# A minibinder for the tryptophan-edged face of thioredoxin

A tryptophan just ahead of the active-site cysteines marks this site on a thioredoxin from Opitutaceae. The binder is a 69-residue minibinder that meets it with two helices. All structures and binding effects here are model predictions, and experiments might show otherwise.

Target sequence: MESTSSLVSHATVADFASVALDASADRLVLVDFWAGWCGPCKAMSPVLDEIASTHPDTVKVVKVDVDSEQKLALDHGIRALPTLLLIKDRAVVKQLVGLQSAAAISEAVAAA

Starting binder: MDTEEFIKYLEESLEKAKKMLEALEEMLDASDDDDDDDDTKSYIWRAILYIQNEIQFLEWLLKKLKEAQ

The two are predicted to dock like this:
């Protein structure tokens, strides 16, 4: 049984290259930088879950808690939450800053 | 304080928060090039994240109050 954890994973600085960059060769990886105190981040989480479940062969969601992974977030230049990075073939191809609608994220995914 | 006065207060608070954000971003950009990524850069960066969240809240609240007018 494939669990939802294979469609959505949480990354640390130690495994980010594997779960996000390496994975981006096979699927578009949406990296969601979030924090537990961030209301808009919580509002976006179910939208990302739905996108991952609707496109399991082409999209993967990776979540990074910026409180636990401050260096990872700082190194990626994160200045606002939520921030969504779209990664394909190990490169950031799109950055979406702030709360995004399902339509906005779907449009960005389609264009990537 | 009536609703119009509160809206004006929130607009002023939002402008101050945006000026604070601009100052923090300048501080963060100026703090690079250290071999030692110290606690100061981390504190400035966390302050940026918090002020951005406050700005989002103020913008949301202003939108709701203006819709209720």
């Amino acid at each position: 049984m494939e669990s939802t954890s294979s469609l959505v994973s949480h990354a640390t600085v130690a495994d980010f290259a594997s779960v996000a960059l390496d994975a981006s060769a096979d699927r578009l990886v949406l990296v969601d930088f979030w924090a537990g105190w961030c209301g808009p981040c919580k509002a976006m989480s179910p939208v990302l879950d739905e996108i991952a479940s609707t496109h399991p062969d082409t999209v993967k969601v990776v979540k990074v808690d910026v409180d636990s992974e401050q260096k990872l977030a700082l190194d990626h230049g994160i200045r606002a939450l939520p921030t969504l990075l779209l990664i394909k073939d190990r490169a950031v191809v799109k950055q979406l800053v702030g709360l995004q609608s399902a339509a906005a994220i779907s449009e960005a995914v389609a264009a990537a | 304080m009536d609703t119009e006065e509160f809206i004006k207060y929130l607009e002023e608070s939002l402008e101050k928060a945006k000026k604070m954000l601009e100052a923090l971003e300048e501080m963060l950009d100026a703090s690079d090039d250290d071999d030692d990524d110290d606690d100061t850069k981390s504190y400035i960066w966390r302050a940026i994240l918090y002020i951005q969240n406050e700005i989002q809240f103020l913008e949301w609240l202003l939108k709701k109050l203006k819709e209720a007018q």

That tryptophan is the target's Trp37. Beside it lie Val66, a helix bearing Gln70, Lys71, Ala73 and Leu74, and a loop running from Ile78 through Arg79 and Ala80 to Leu81. The binder's first helix reaches Arg79, while its second runs across the whole site. Each variant is made from the current lead, initially the starting binder, and compared with it.

## The Arg79 loop and the edges of the site

E25V with I48N yields a binder predicted to grip the target less firmly. In the current lead, Ile48 packs against target Arg79 and Glu25 grazes it. The edits remove a nonpolar contact and a nearby negative charge, either of which could matter. The model cannot place the variant with confidence, so its contacts are unknown.

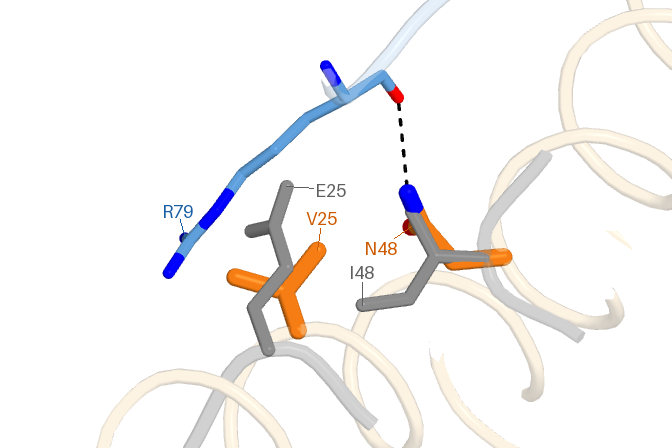
I48N and E25V beside target Arg79, with old side chains in gray, new ones in orange and target residues in blue. In every panel, a dashed line is a polar contact in that particular model; some don't hold up in repeat predictions, and the text doesn't count them.

With E25Y and Q56N, the modelled interaction suffers badly. Binder Gln56 hydrogen-bonds to the backbone of target Leu81, and the shorter asparagine may not reach it. Tyrosine also adds bulk near target Arg79. No reliable pose emerges to test either explanation.

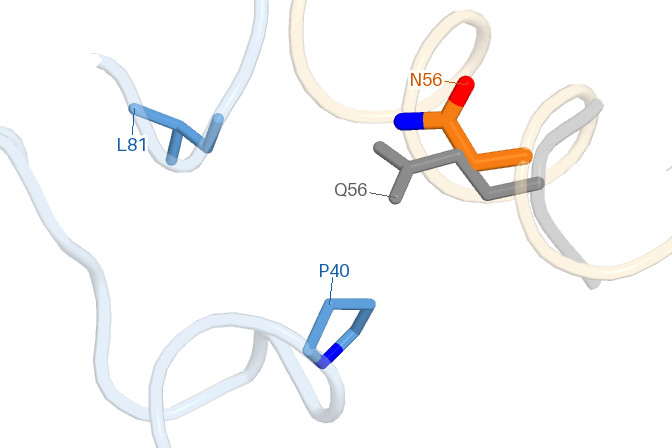
Q56N with target Pro40 and Leu81.

Introduced together, D29L and Y50S are a predicted setback for binding. Leucine cannot keep binder Asp29's salt bridge to target Arg79, and serine offers little of the surface that Tyr50 lays against target Trp37. The variant's placement is uncertain, and the two costs cannot be separated.

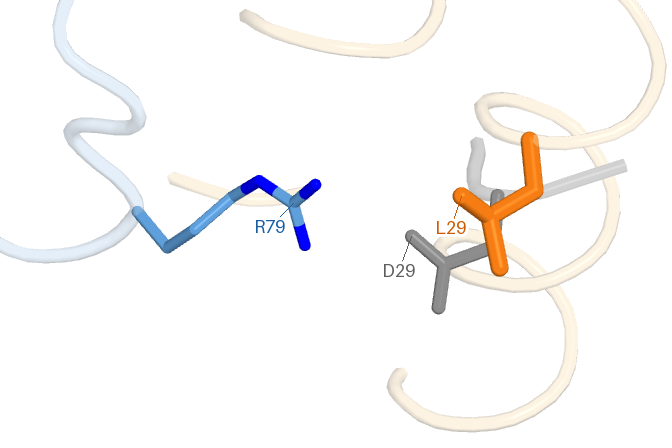
D29L with target Arg79.

D29T with S42E seems to hurt computed binding. Threonine again removes the charge paired with target Arg79, while glutamate replaces the small serine that hydrogen-bonds to target Gln70. Losing the salt bridge is a plausible cause, but there is no trustworthy pose to check.

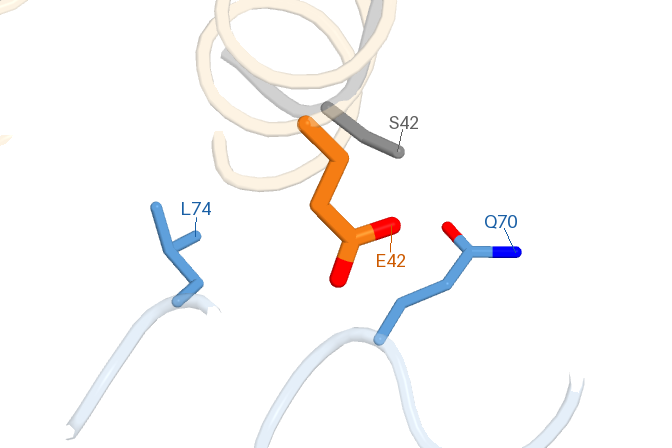
S42E with target Gln70 and Leu74.

Under T40E and Y50R, predicted affinity holds about steady. Binder position 40 makes no lasting target contact with either side chain. Arg50 packs on target Trp37 as the tyrosine does, consistent with arginine's ability to lie against an aromatic ring. The current lead is unchanged.

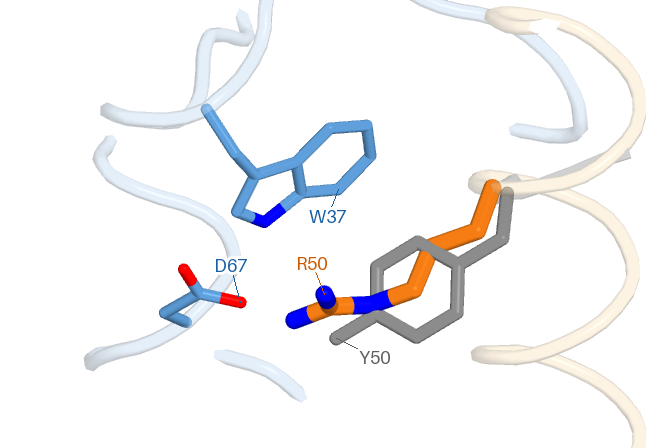
Y50R with target Trp37 and Asp67.

The variant carrying E25D and R46E is predicted to be strongly affinity-lowering. Binder Glu25 only brushes target Arg79, as Arg46 does target Gln70, so these contacts do not explain so large a drop. Reversing the charge at 46 might disturb the binder itself, but the modelled complex is too uncertain to say.

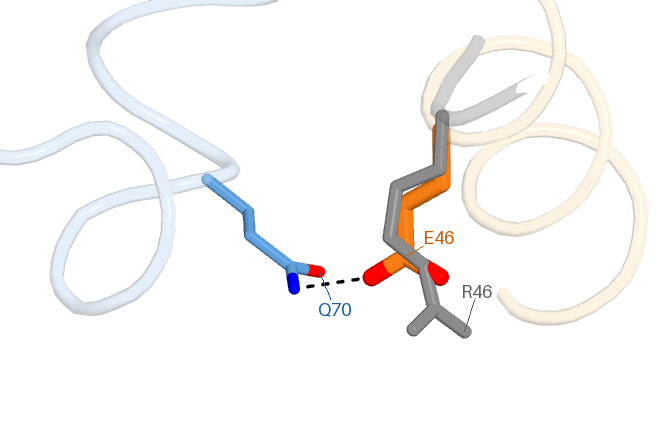
R46E with target Gln70.

## The hydrophobic center and Trp37

E25Q with L49V yields a binder expected to grip the target far less firmly. Binder Leu49 sits centrally, against target Trp37, Arg79, Ala80 and Leu81. Valine is shorter and less suited to a helix, so it may leave this space underfilled. The variant has no dependable pose, and the lost charge at 25 may contribute.

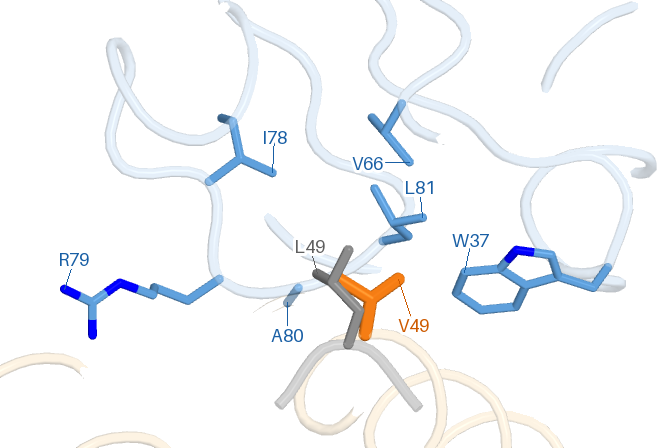
L49V among target Trp37, Val66 and the Ile78–Leu81 loop.

The predicted interaction also suffers with D29E and L49I. Both edits are conservative: glutamate keeps the charge facing target Arg79 but lengthens the side chain, and isoleucine keeps leucine's volume but branches nearer the backbone. The binder's position is unresolved, though the result suggests that geometry matters at one or both sites.

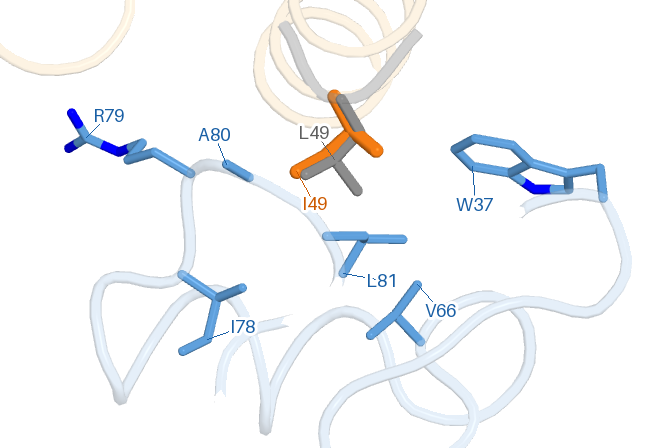
L49I among target Trp37, Val66 and the Ile78–Leu81 loop.

Introduced into this binder, I48L and L49F are a major setback for modelled binding. One edit reshapes the side chain against target Arg79, and the other puts a broad ring between target Trp37 and the loop. Crowding is plausible, although no convincing pose shows it. Every replacement for Leu49 has fared worse, always alongside another edit.

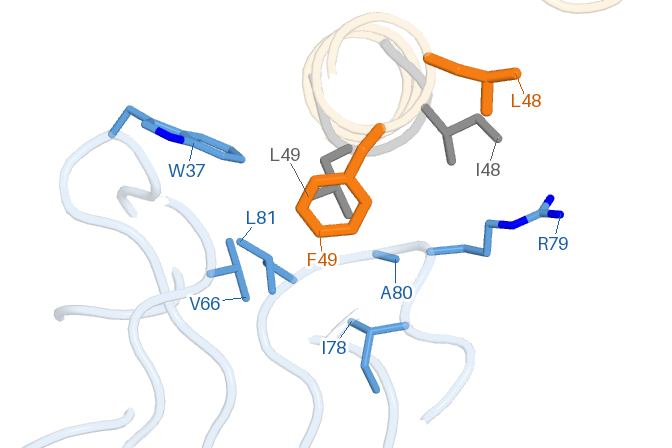
L49F and I48L with target Trp37, Val66 and the Ile78–Leu81 loop.

E25P with Y50E seems to hurt predicted binding. Proline can disrupt the binder's first helix, and glutamate is probably a poorer partner for the ring of target Trp37 than tyrosine or arginine. With the pose in doubt, neither edit can be singled out.

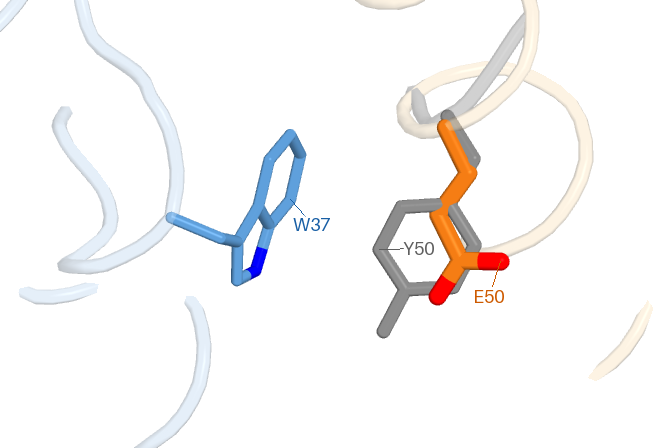
Y50E with target Trp37.

## The Gln70–Leu74 helix and its neighbors

Under W45L and Y50R, predicted affinity goes up. Binder Trp45 packs on target Val66, Gln70, Ala73 and Leu74 and hydrogen-bonds to the Ile78 backbone, whereas Leu45 keeps only Ala73 and Leu74. Arg50 stays against target Trp37. Elsewhere, binder Leu49 gains target Val66, Ser42 trades its hydrogen bond to target Gln70 for packing, and Ile48 loses target Arg79.

The smaller residue at 45 may let the helix seat better despite touching less. Y50R was neutral alongside T40E, which points toward W45L without isolating it. Both edits are carried forward.

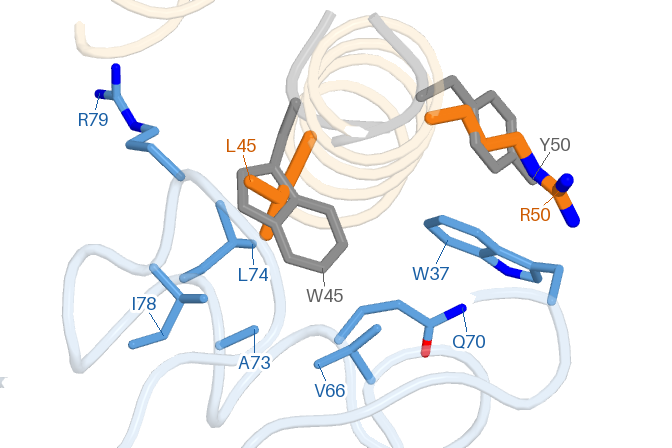
W45L and Y50R with target residues including Trp37, Val66, Ala73 and Leu74.

The variant with L28F and D36E is predicted to be affinity-lowering. Binder Phe28 keeps the leucine's contact with target Arg79 and also reaches target Leu74, while position 36, in the binder's loop, has no steady target contact either way. These contacts do not account for the decline.

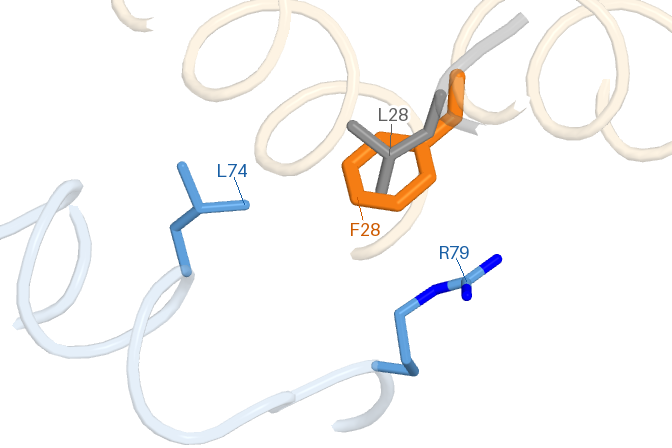
L28F with target Leu74 and Arg79.

L28Y with N53L yields a binder modelled to grip about as firmly as the current lead. Tyr28 likewise spans target Leu74 and Arg79, and Leu53 extends the asparagine's contact with target Trp37 to Cys38 and Pro40. Binder Leu45 picks up target Arg79, but Leu49 loses target Trp37. Gains and losses may cancel, and neither edit is kept.

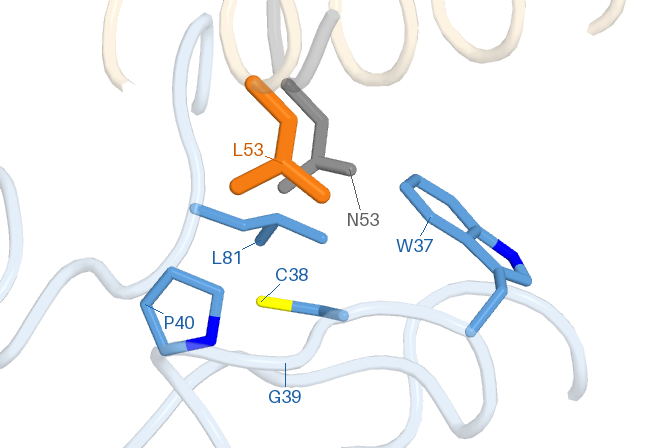
N53L with target Trp37, Cys38, Gly39, Pro40 and Leu81.

With E25N and S42V, the computed interaction benefits. Binder Asn25 hydrogen-bonds to target Arg79, which the glutamate only grazed, and Val42 packs on target Gln70 with more nonpolar surface than serine. Binder Ile48 regains target Arg79, and Gln56 recovers its hydrogen bond to the target's Leu81 backbone. The pair seems to settle the binder along the loop, and both edits join the current lead.

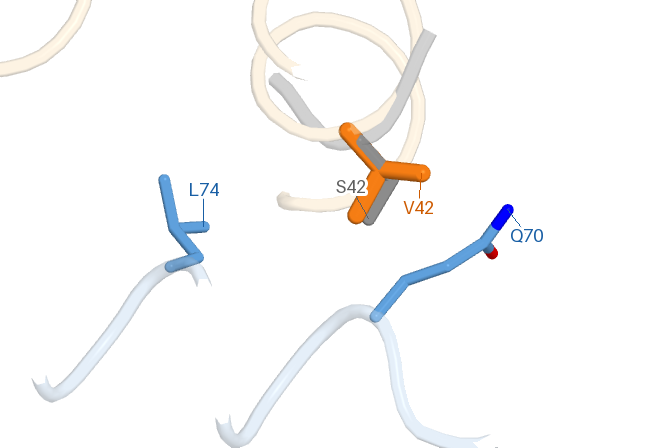
S42V with target Gln70 and Leu74.

Introduced together, K41E and I48M are a severe predicted setback. The new side chains keep the old partners, target Leu74 for position 41 and target Arg79 for 48. Binder Gln52 gains a hydrogen bond to the target's Arg79 backbone, but Leu49 loses target Val66 and Ile78, and Gln56 loses its bond to target Leu81. The cost may come from a shift of the helix that loosens its central packing.

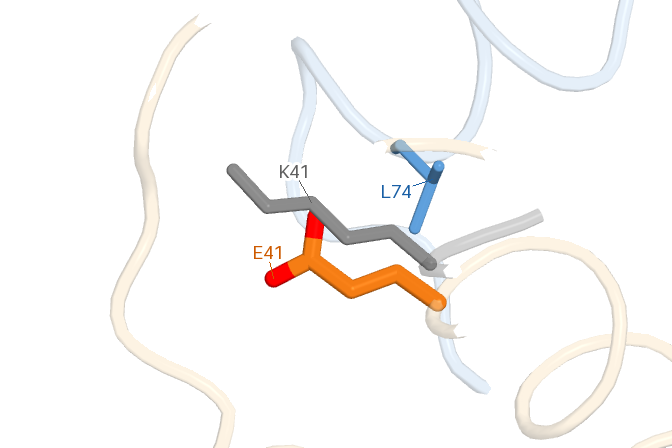
K41E with target Leu74.

## Around the rim of the site

L21A with S31I seems to help modelled binding. Both positions lie in the binder's first helix, and neither makes steady contact with the target before or after. The contacts offer no explanation, although an effect on the binder's own packing is possible. Both edits are carried forward.

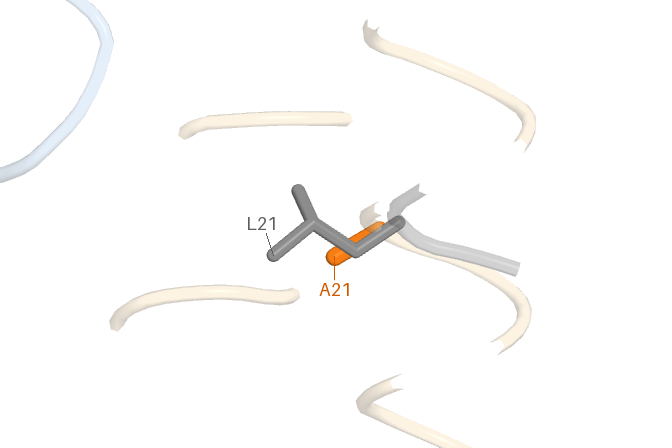
L21A, with no target residue close enough to be drawn.

Under K41R and R46K, expected affinity is essentially unchanged. Binder Arg41 still packs on target Leu74 but brings its positive charge close to target Lys71. Lys46 gives up the arginine's marginal contact with target Gln70. Both edits preserve charge and appear tolerated together, but neither is adopted.

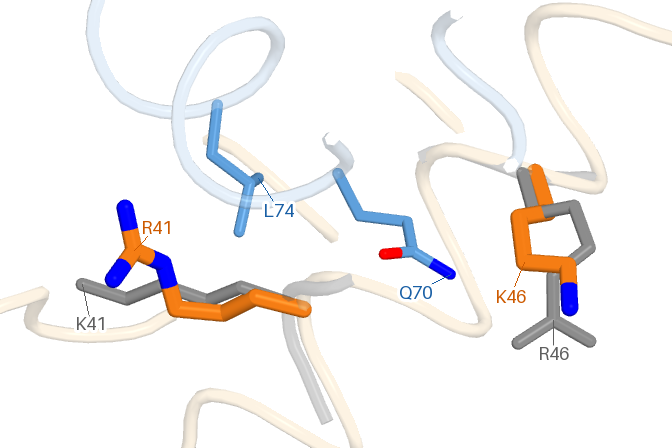
K41R and R46K with target Gln70 and Leu74.

The variant combining R46K and Q52M is predicted to be affinity-preserving. Here binder Lys46 skims target Gln70, and Met52 packs on target Ala80 as the glutamine does. That contact apparently needs a side chain of similar length more than an amide. The current lead stays.

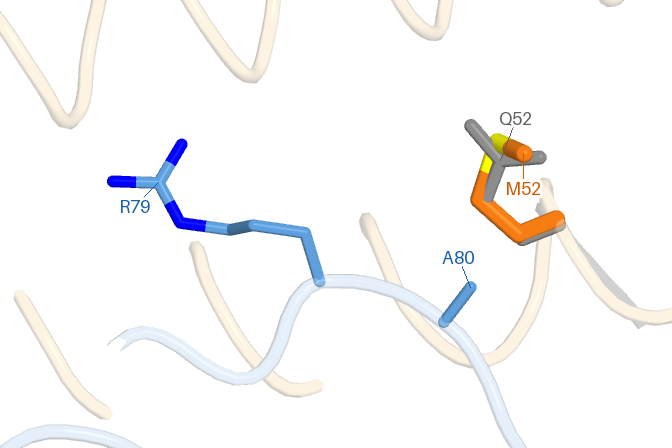
Q52M with target Arg79 and Ala80.

R50Y with N53E yields a binder predicted to grip far less firmly. The restored Tyr50 packs on target Trp37, but Glu53 leaves that ring to hydrogen-bond to the target's Gly39 backbone and pack on Pro40. Binder Leu49 loses target Val66, and a salt bridge between binder Asp38 and target Lys71 disappears. Since tyrosine and arginine performed similarly earlier, the new charge at 53 is the likelier cause, though it is not tested alone.

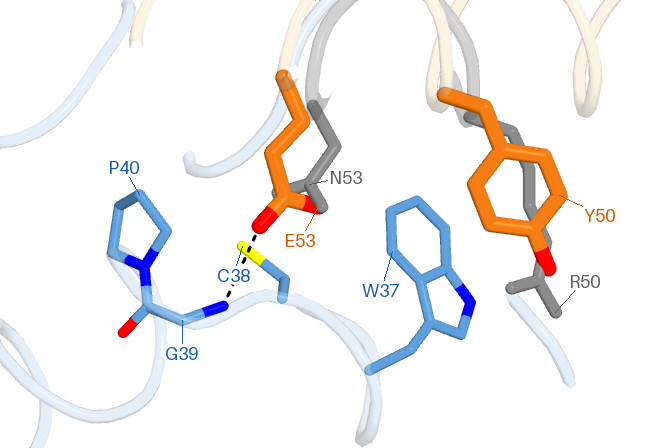
N53E and R50Y with target Trp37, Cys38, Gly39 and Pro40.

## The interface as a whole

The best design carries L21A, E25N, S31I, S42V, W45L and Y50R. It is predicted to bind far better than the starting binder, with a confidently modelled interface.

Final binder: MDTEEFIKYLEESLEKAKKMAEALNEMLDAIDDDDDDDDTKVYILRAILRIQNEIQFLEWLLKKLKEAQ

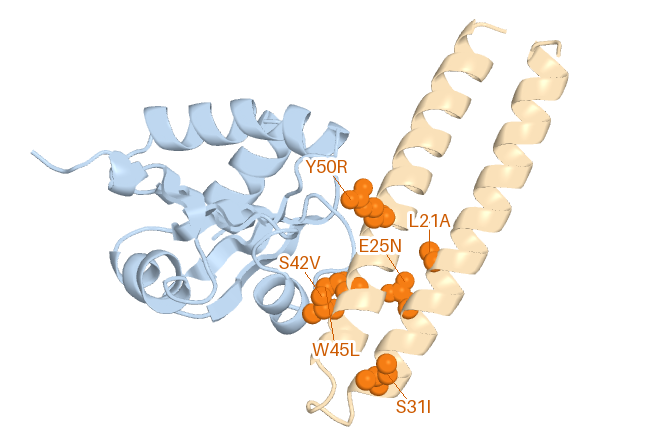
The final complex, with the target in pale blue, the binder in pale orange and side chains that differ from the start as orange spheres.

The predictions favor a binder centered on leucine at 49, which touches target Trp37, Val66 and the Ile78–Leu81 loop. Beside it they favor moderately sized nonpolar residues against the target's helix: Leu45 on Ala73 and Leu74, and Val42 on Gln70. Target Arg79 is best served by a mixed set of binder partners, with Leu28 and Ile48 for packing, Asp29 for a salt bridge and Asn25 for a hydrogen bond.

Against target Trp37, the favored residues are arginine or tyrosine at 50 and an uncharged side chain at 53. Binder Gln56 holds the target's Leu81 backbone at one end, and Asp38 pairs with target Lys71 at the other. There is more latitude at 41 and 46, where lysine or arginine serves, and at 52, which accepts glutamine or methionine.

The predictions argue against reshaping Leu49 or Ile48, replacing Asp29, shortening Gln56, or putting glutamate at 41, 42, 46, 50 or 53. Because every edit comes paired with another, these cautions are inferences. Extra contacts alone are a poor guide here, and the modelled gains come in designs that keep Leu49 seated against the target.